Mutations in an antibody Fv designed against a putative quinol monooxygenase

An aspartate on a helix of the target, a putative quinol monooxygenase from Neorhodopirellula lusitana, sits where the antibody's CDR-H1 and CDR-H3 loops meet. The structures described here are computed, and every gain or loss in binding is a prediction that no measurement has confirmed.

Target sequence: MPNKTKVIANIRAKVGKGAEFKLELEKLVEPSRGDAGCEHYELQADIKDSDHFFMIETWVNADALAAHVETSHFQNFIKGTEALMDNIEVSEVETVR

Starting design: VH: EVKLEESGGGLVQPGGSMKLSCAASGFDVKDYRMDWVRQSPEKGLEWVAEIRNKADGGAIHYAESVKGRFTVSRDDSKSSVYLQMNSLRAEDTGIYYCSGSYFRYWGQGTLVTVSA VL: QVVLTQSPGIMSASPGEKVTITCSASSSVDSIYWFQQKPGTSPKLWIYSTIILESGVPARFRGSGSGTSYSLTISRMEAEDAATYYCQQSEDGSVTFGGGTKLEIK

A model of the two together, with the target as the first chain:
């Protein structure tokens, strides 16, 4: 039954920092798509809240996802956005339909 | 459900040898990074060794305190990881945990006591 | 090697109290993991990449910091949060843990 590790990262910038934060999130996308085991990596923005974003991800397994967060591009993103980021909540999901 | 179960611990004299086993279930261990971590009242948590999955190059690294004395290995067909410990010292006493996927999975630990 | 120094070594907090535990690195690191451990059990990953809560971790927990200074904060202490917390760093295949902070409920 379980095959892939699918996550939705609920990402929130500090109030009013969304535009600047979006630029940093965009830099993360292509390097992450190149990580071993990445099958899908897509940035979405909340159309009603410019400080709110989602990352839609599919990984071959949990280890691939764990390795992804250890990459230099992910670590540089976390380090470089400290002043912009409010919160990231990661939900592990499965496809229902 | 992911489970890790360590075994092989016990009492051993200084200078002796012991081999620990870690049996994994609920995931395909061949695709996962695995680590050994030990714990004692005096030193707290102490990383011992890592063994990368084969697809990630299979690299092996050791803490300086155990380098040359301990050997980590894996047998993916048996879903198992091993820690061969030689030339044991009193300071190697502790609970040895098997940990997987960048420290996300943990077993219950197995006690190793190095004493005369 | 990077030495992680946790502060305080032991502390008590009443229910509802804000708790802050610090982790100082001897040289700059990219990020910190936090682990929770209760007596008689193995450690549990609690926070990874400095700020991200592991699945199932209550939202009252928060991680923060950069460079050499990191912290774990509990906005409102609950009895179940009583445990020992360890920070960890991983640079170039070399992993080190802090000495731990024992958090007790009053």
């Amino acid at each position: 039954m379980p095959n892939k590790t699918k996550v939705i990262a609920n990402i929130r910038a500090k109030v009013g920092k969304g535009a600047e934060f979006k630029l940093e999130l965009e830099k993360l996308v292509e390097p992450s798509r190149g990580d071993a085991g990445c099958e899908h990596y897509e940035l979405q923005a909340d159309i009603k809240d410019s400080d709110h974003f989602f990352m839609i991800e599919t990984w071959v397994n949990a280890d691939a996802l764990a390795a992804h967060v250890e990459t230099s591009h992910f670590q540089n993103f976390i380090k470089g956005t400290e002043a912009l980021m409010d919160n990231i909540e990661v939900s592990e999901v499965e496809t229902v339909r | 459900e992911v489970k890790l179960e360590e075994s092989g611990g016990g009492l051993v004299q200084p200078g002796g040898s012991m081999k620990l086993s870690c049996a994994a279930s609920g995931f395909d261990v061949k695709d996962y990074r695995m680590d050994w971590v030990r714990q004692s009242p005096e030193k707290g948590l102490e990383w011992v060794a890592e063994i990368r999955n084969k697809a990630d190059g299979g690299a092996i690294h050791y803490a300086e305190s155990v380098k040359g004395r301990f050997t980590v290995s894996r047998d993916d067909s048996k879903s198992s990881v091993y820690l061969q410990m030689n030339s044991l010292r009193a300071e190697d006493t502790g609970i040895y945990y098997c940990s997987g996927s960048y420290f996300r999975y943990w077993g219950q630990g197995t006690l190793v006591t190095v004493s005369a | 090697q990077v030495v992680l120094t946790q502060s305080p070594g032991i502390m008590s907090a009443s229910p509802g109290e804000k708790v802050t535990i610090t982790c100082s690195a001897s040289s700059s690191v990219d990020s910190i993991y936090w682990f929770q451990q209760k007596p008689g059990t193995s450690p549990k990953l609690w926070i990874y990449s400095t700020i991200i809560l592991e699945s199932g971790v209550p939202a009252r927990f928060r991680g923060s910091g950069s460079g050499t200074s990191y912290s774990l904060t509990i906005s409102r202490m609950e009895a179940e949060d009583a445990a020992t917390y360890y920070c960890q760093q991983s640079e170039d295949g070399s992993v080190t843990f802090g000495g731990g902070t024992k958090l007790e409920i009053k």

Numbering is sequential along each chain, and antibody residues are marked heavy or light. The aspartate, target D63, initially hydrogen-bonds with heavy S101 and the backbone of heavy R33, while heavy Y32 rests against it. The light chain covers the adjoining target surface, from V69 to I88.

The first mutant carries light S49Y, replacing a CDR-L2 serine that only grazes target V69, F74, Q75 and I78. It is predicted to bind far more weakly than the starting design. No reliable bound arrangement emerges. The serine's faint contacts may mark a confined space with too little room for an aromatic ring.

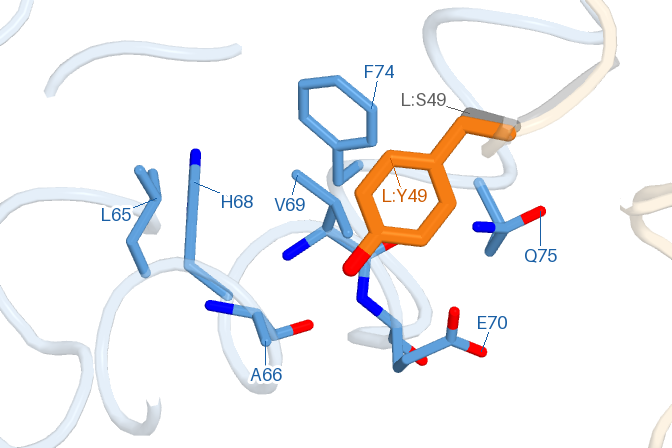
Light S49Y is laid onto the earlier pose, with the old side chain gray, the new one orange and target residues including V69, F74 and Q75 blue. Here and below, any dashes link polar atoms that lie close in one sampled model; a bond that most other predictions lack is treated as absent in the text.

Light S49E puts a carboxylate in place of the same serine, beside target V69, F74, Q75 and I78. Predicted affinity decreases sharply, and the antibody's placement is uncertain. Burying a charge among mostly nonpolar neighbours is probably costly, and glutamate, like tyrosine, may simply be too large.

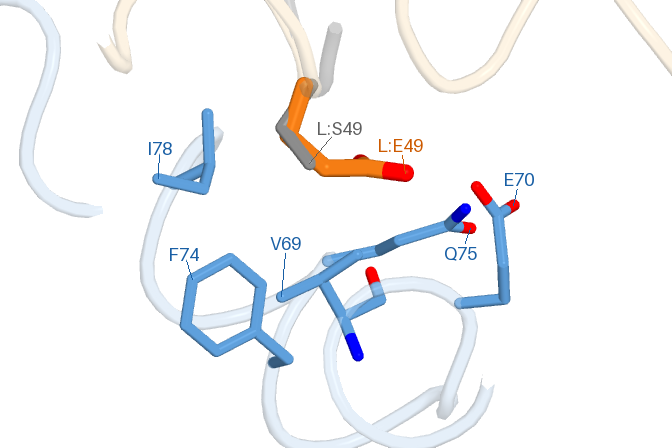
Light S49E is shown with target V69, E70, F74, Q75 and I78.

In CDR-H3, heavy S101M replaces the serine that hydrogen-bonds to target D63. This mutant comes out far behind the starting design in the prediction. Its contacts cannot be assigned with confidence, but methionine lacks the hydroxyl and is much longer, so it may crowd the target helix.

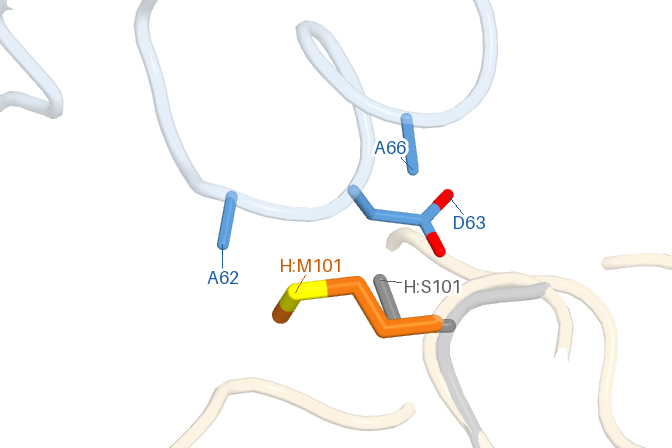
Heavy S101M is laid onto the earlier pose beside target A62, D63 and A66.

The next mutant combines heavy Y102M with light D30R. The tyrosine lies against target A66, A67 and E70, and the CDR-L1 aspartate forms a salt bridge with target K79. Together the mutations are predicted to destabilize the complex greatly, and no dependable pose results. Losing the flat ring and placing a positive charge beside a lysine could each be responsible.

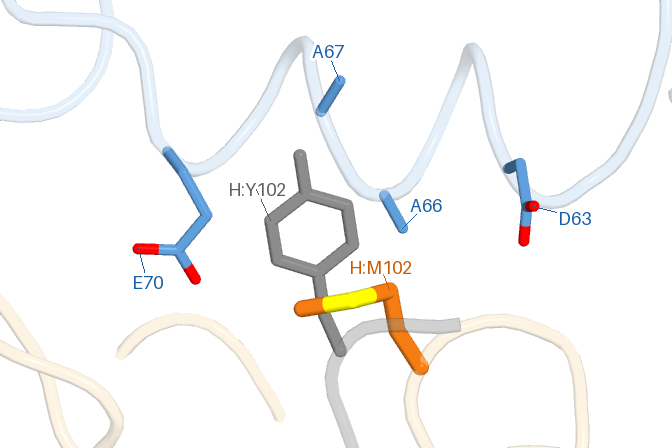
Heavy Y102M is shown with target D63, A66, A67 and E70.

Heavy S101G and light I52V shorten, respectively, the serine bonded to target D63 and a CDR-L2 isoleucine resting on target F74. The pair is far inferior to the starting design by the computed score, with no well-defined binding mode. Glycine may loosen CDR-H3 and valine may leave a hydrophobic gap, but their effects cannot be separated.

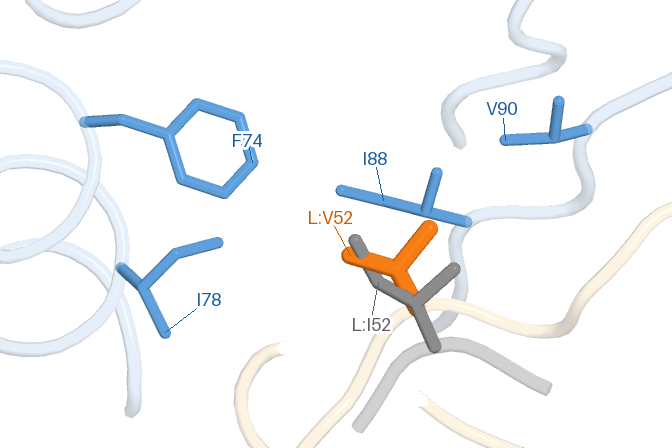
Light I52V appears beside target F74, I78, I88 and V90.

Heavy Y102L changes only the tyrosine that covers target A66, A67 and E70. A large decrease in predicted affinity follows, and the pose becomes unreliable. Hydrophobicity alone thus seems insufficient here. Alanines leave a shallow patch on a helix, which a broad ring may cover better than leucine or methionine can.

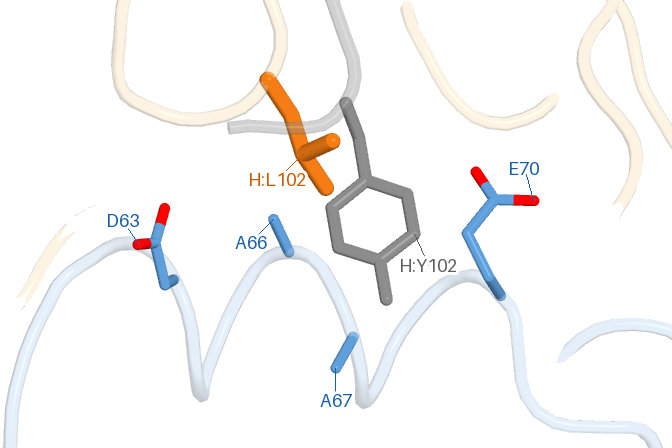
Heavy Y102L is drawn against target D63, A66, A67 and E70.

Light Y33H alters a CDR-L1 tyrosine that both leans on target E70 and hydrogen-bonds to it. Predicted affinity is essentially unchanged, and the starting design is retained. Histidine keeps the hydrogen bond without the packing, which suggests that the polar interaction matters more than the larger ring.

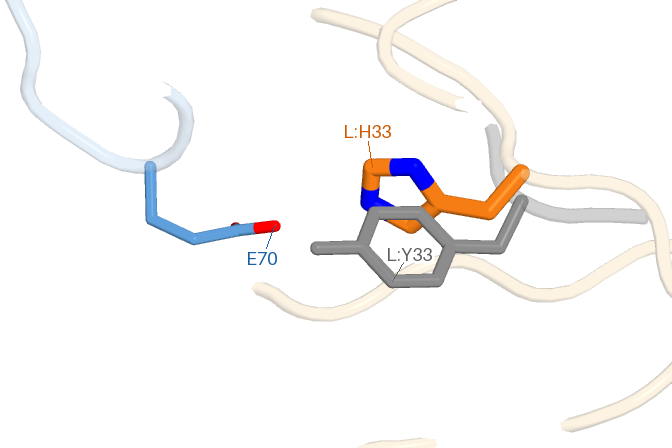
Light Y33H is shown with target E70.

Another mutant pairs heavy R33N, at the residue whose backbone bonds to target D63, with light Y33E, at the tyrosine that meets target E70. It is predicted to bind much more weakly and yields no trustworthy structure. Repulsion between the new glutamate and target E70 is plausible, although loss of the heavy-chain arginine may also contribute.

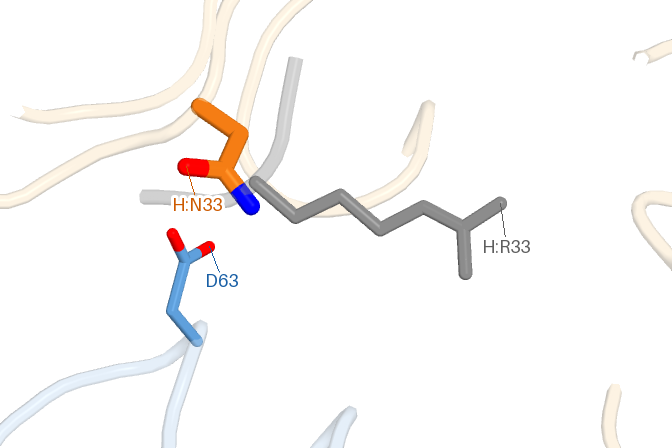
Heavy R33N is shown with target D63.

Light S31Y enlarges the CDR-L1 serine that hydrogen-bonds to target Q75. In the prediction, the mutant falls far behind the starting design. Its position on the target is unresolved, possibly because the ring cannot fit where the loop approaches the helix.

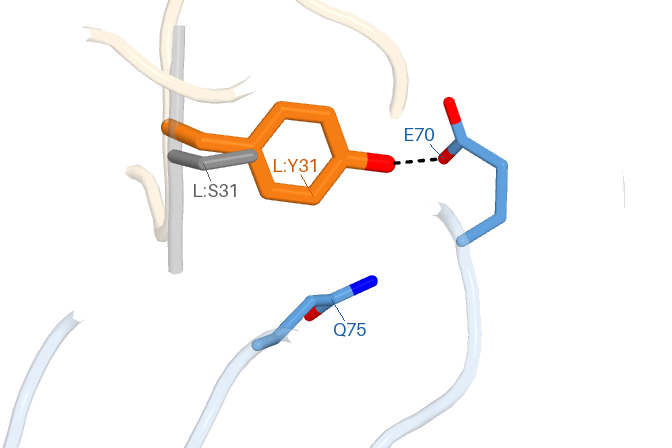
Light S31Y appears beside target E70 and Q75.

Heavy D31R reverses the charge of a CDR-H1 residue that merely brushes target N61 and D63. The mutation is predicted to destabilize the complex severely, leaving no credible pose. The original contacts do not explain this result, since an arginine near target D63 might have seemed favorable.

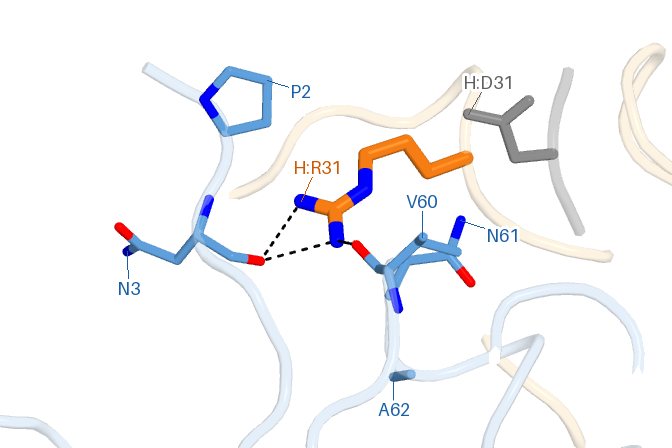
Heavy D31R is drawn with target P2, N3, V60, N61 and A62.

Heavy S101K exchanges the serine bonded to target D63 for a positively charged residue. Predicted affinity decreases steeply relative to the starting design. No salt bridge can be established from the uncertain structure. As with methionine, length is the likely problem, and a complementary charge apparently does not compensate.

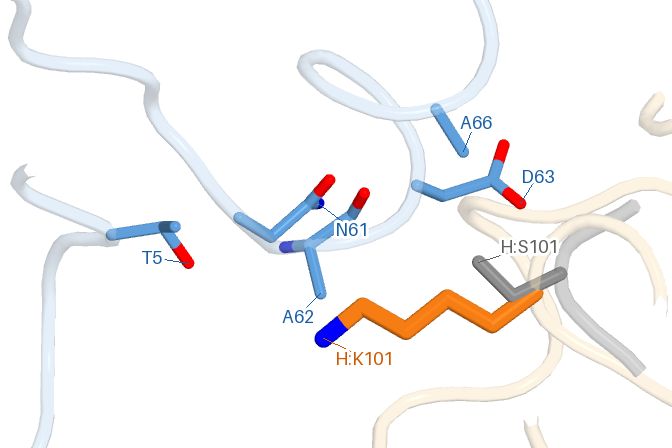
Heavy S101K is laid onto the earlier pose near target T5, N61, A62, D63 and A66.

Light S31G removes the side chain that hydrogen-bonds to target Q75. This mutant is predicted to bind more tightly and becomes the best design so far. Glycine makes no consistent contact with the target, so contacts do not account for the gain. Its small size or backbone freedom may help CDR-L1 settle, which would fit the poor result with tyrosine.

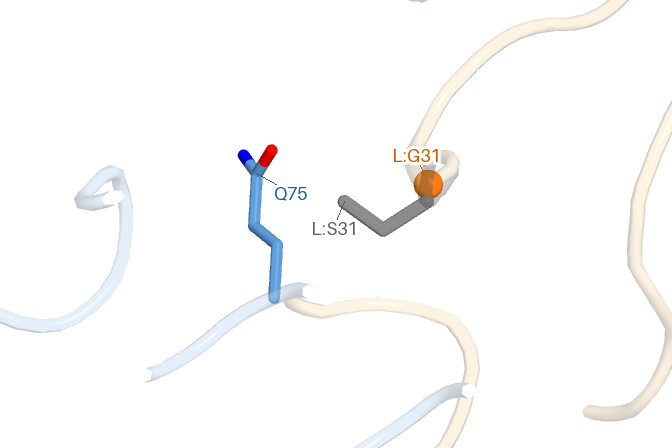
Light S31G is shown with target Q75.

On that background, light Y33K replaces the tyrosine that packs against and hydrogen-bonds to target E70. Predicted affinity increases, and the mutation is carried forward. Lysine forms a salt bridge with target E70, while elsewhere heavy R104 loses its packing against target A66. Charge pairing probably explains the gain, consistent with the neutral outcome for histidine and the poor one for the double mutant containing glutamate.

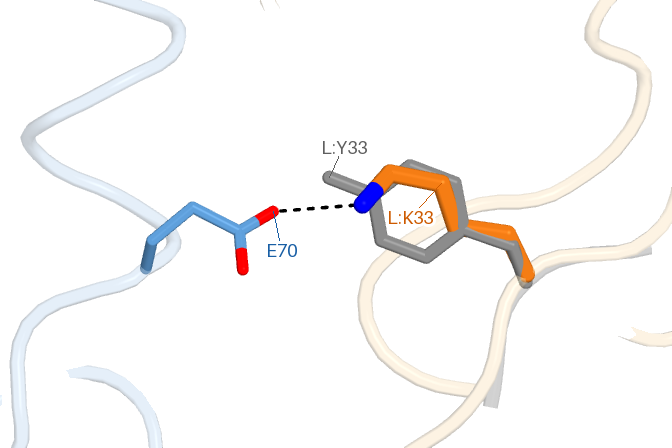
Light Y33K is shown with target E70.

Heavy S101A is next combined with light G31S, which restores the original serine. In the best design so far, heavy S101 only skims target A62, D63 and A66, and light G31 has no lasting contact. The mutant comes out ahead in the prediction, and both mutations are kept. Heavy A101 lightly touches target D63 and A66, and light S31 regains its hydrogen bond to target Q75. Alanine may suit a tight space where the hydroxyl no longer bonds to the target, but neither mutation can be credited alone, particularly as glycine was earlier preferred at light position 31.

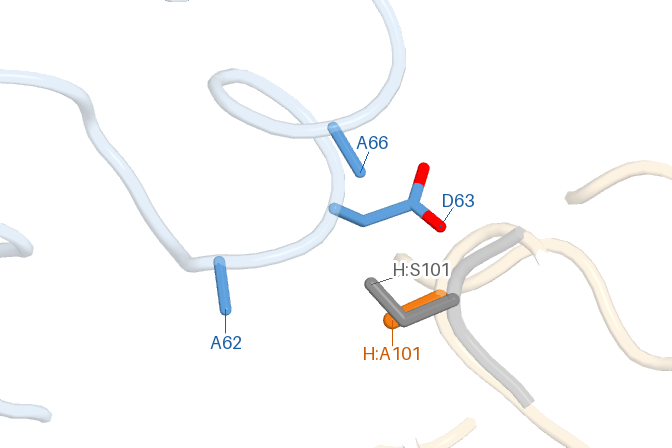
Heavy S101A appears beside target A62, D63 and A66.

Heavy R104K conserves the charge of a CDR-H3 arginine that now has no persistent target contact. The mutant is about level with the best design so far in the prediction and is not adopted. Lysine forms a salt bridge with target E92, and heavy Y105 gains packing against target A62. These additions may be offset by the cost of desolvating and ordering a flexible, charged side chain.

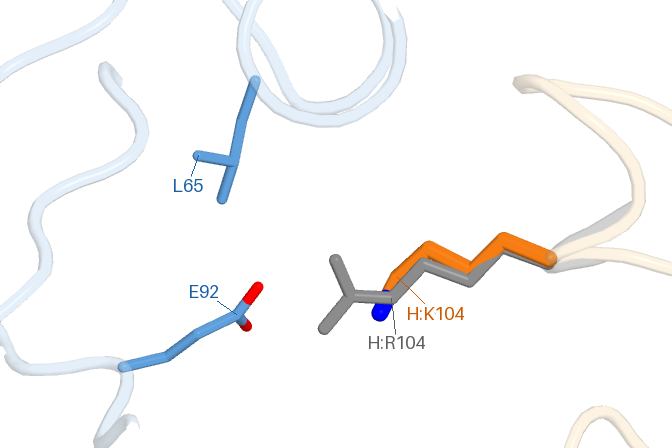
Heavy R104K is drawn with target L65 and E92.

Heavy A101V and light D30N change the alanine that grazes target D63 and A66 and the aspartate that rests on target Q75 and pairs with K79. The mutant is predicted to bind far more weakly than the best design so far. Valine packs against target A62, while asparagine retains only faint contact with target Q75 and K79. Light S49 gains a hydrogen bond to target Q75, but heavy Y32 loses its bond to the target A62 backbone and light I52 loses its packing on target V90. The missing salt bridge, a shift forced by the branched valine, or both could underlie the decline.

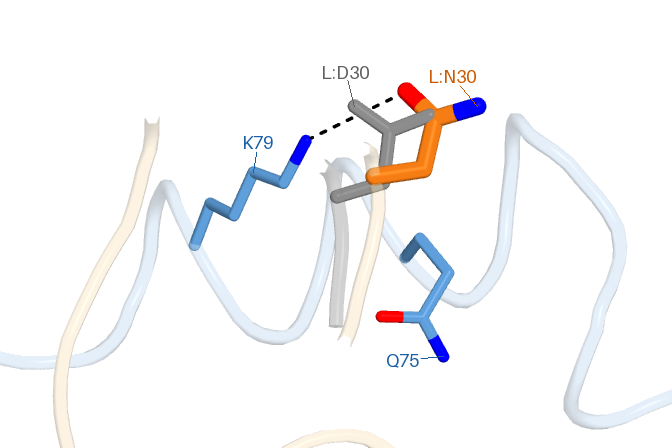
Light D30N is shown with target Q75 and K79.

The best design overall differs from the start by heavy S101A and light Y33K, with light position 31 back at serine. It is predicted to bind far more tightly than the starting design, and its interface is modelled with confidence.

Final design: VH: EVKLEESGGGLVQPGGSMKLSCAASGFDVKDYRMDWVRQSPEKGLEWVAEIRNKADGGAIHYAESVKGRFTVSRDDSKSSVYLQMNSLRAEDTGIYYCSGAYFRYWGQGTLVTVSA VL: QVVLTQSPGIMSASPGEKVTITCSASSSVDSIKWFQQKPGTSPKLWIYSTIILESGVPARFRGSGSGTSYSLTISRMEAEDAATYYCQQSEDGSVTFGGGTKLEIK

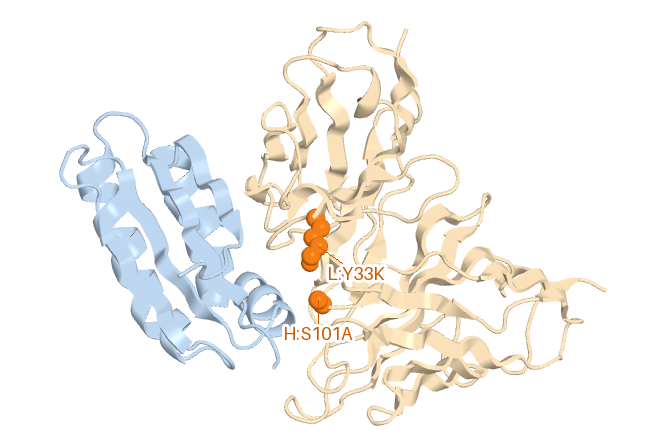
The whole final complex is shown with the target pale blue, the antibody pale orange and the side chains that differ from the start as orange spheres.

The predictions favor a binder that fits closely around target D63 and complements the charges farther along the site. Heavy Y32 and the backbone of heavy R33 hold the D63 region, and tyrosine is preferred at heavy position 102, over target A66 and A67. Heavy position 101 appears to need a small side chain, alanine or serine. Light position 33 does best with lysine opposite target E70, while light D30 pairs with target K79. Light Y48, I51 and I52 supply hydrophobic cover for target V69, F74, I78, M85, I88 and V90, although these mutants say little about alternatives there.

The predictions disfavor bulky replacements at heavy position 101 and light positions 31 and 49, leucine at heavy position 102, and arginine at heavy position 31. Evidence from double mutants alone also argues against placing like charges opposite target E70 or K79. Positions that make little contact may still have little room, and an added salt bridge does not always raise predicted affinity.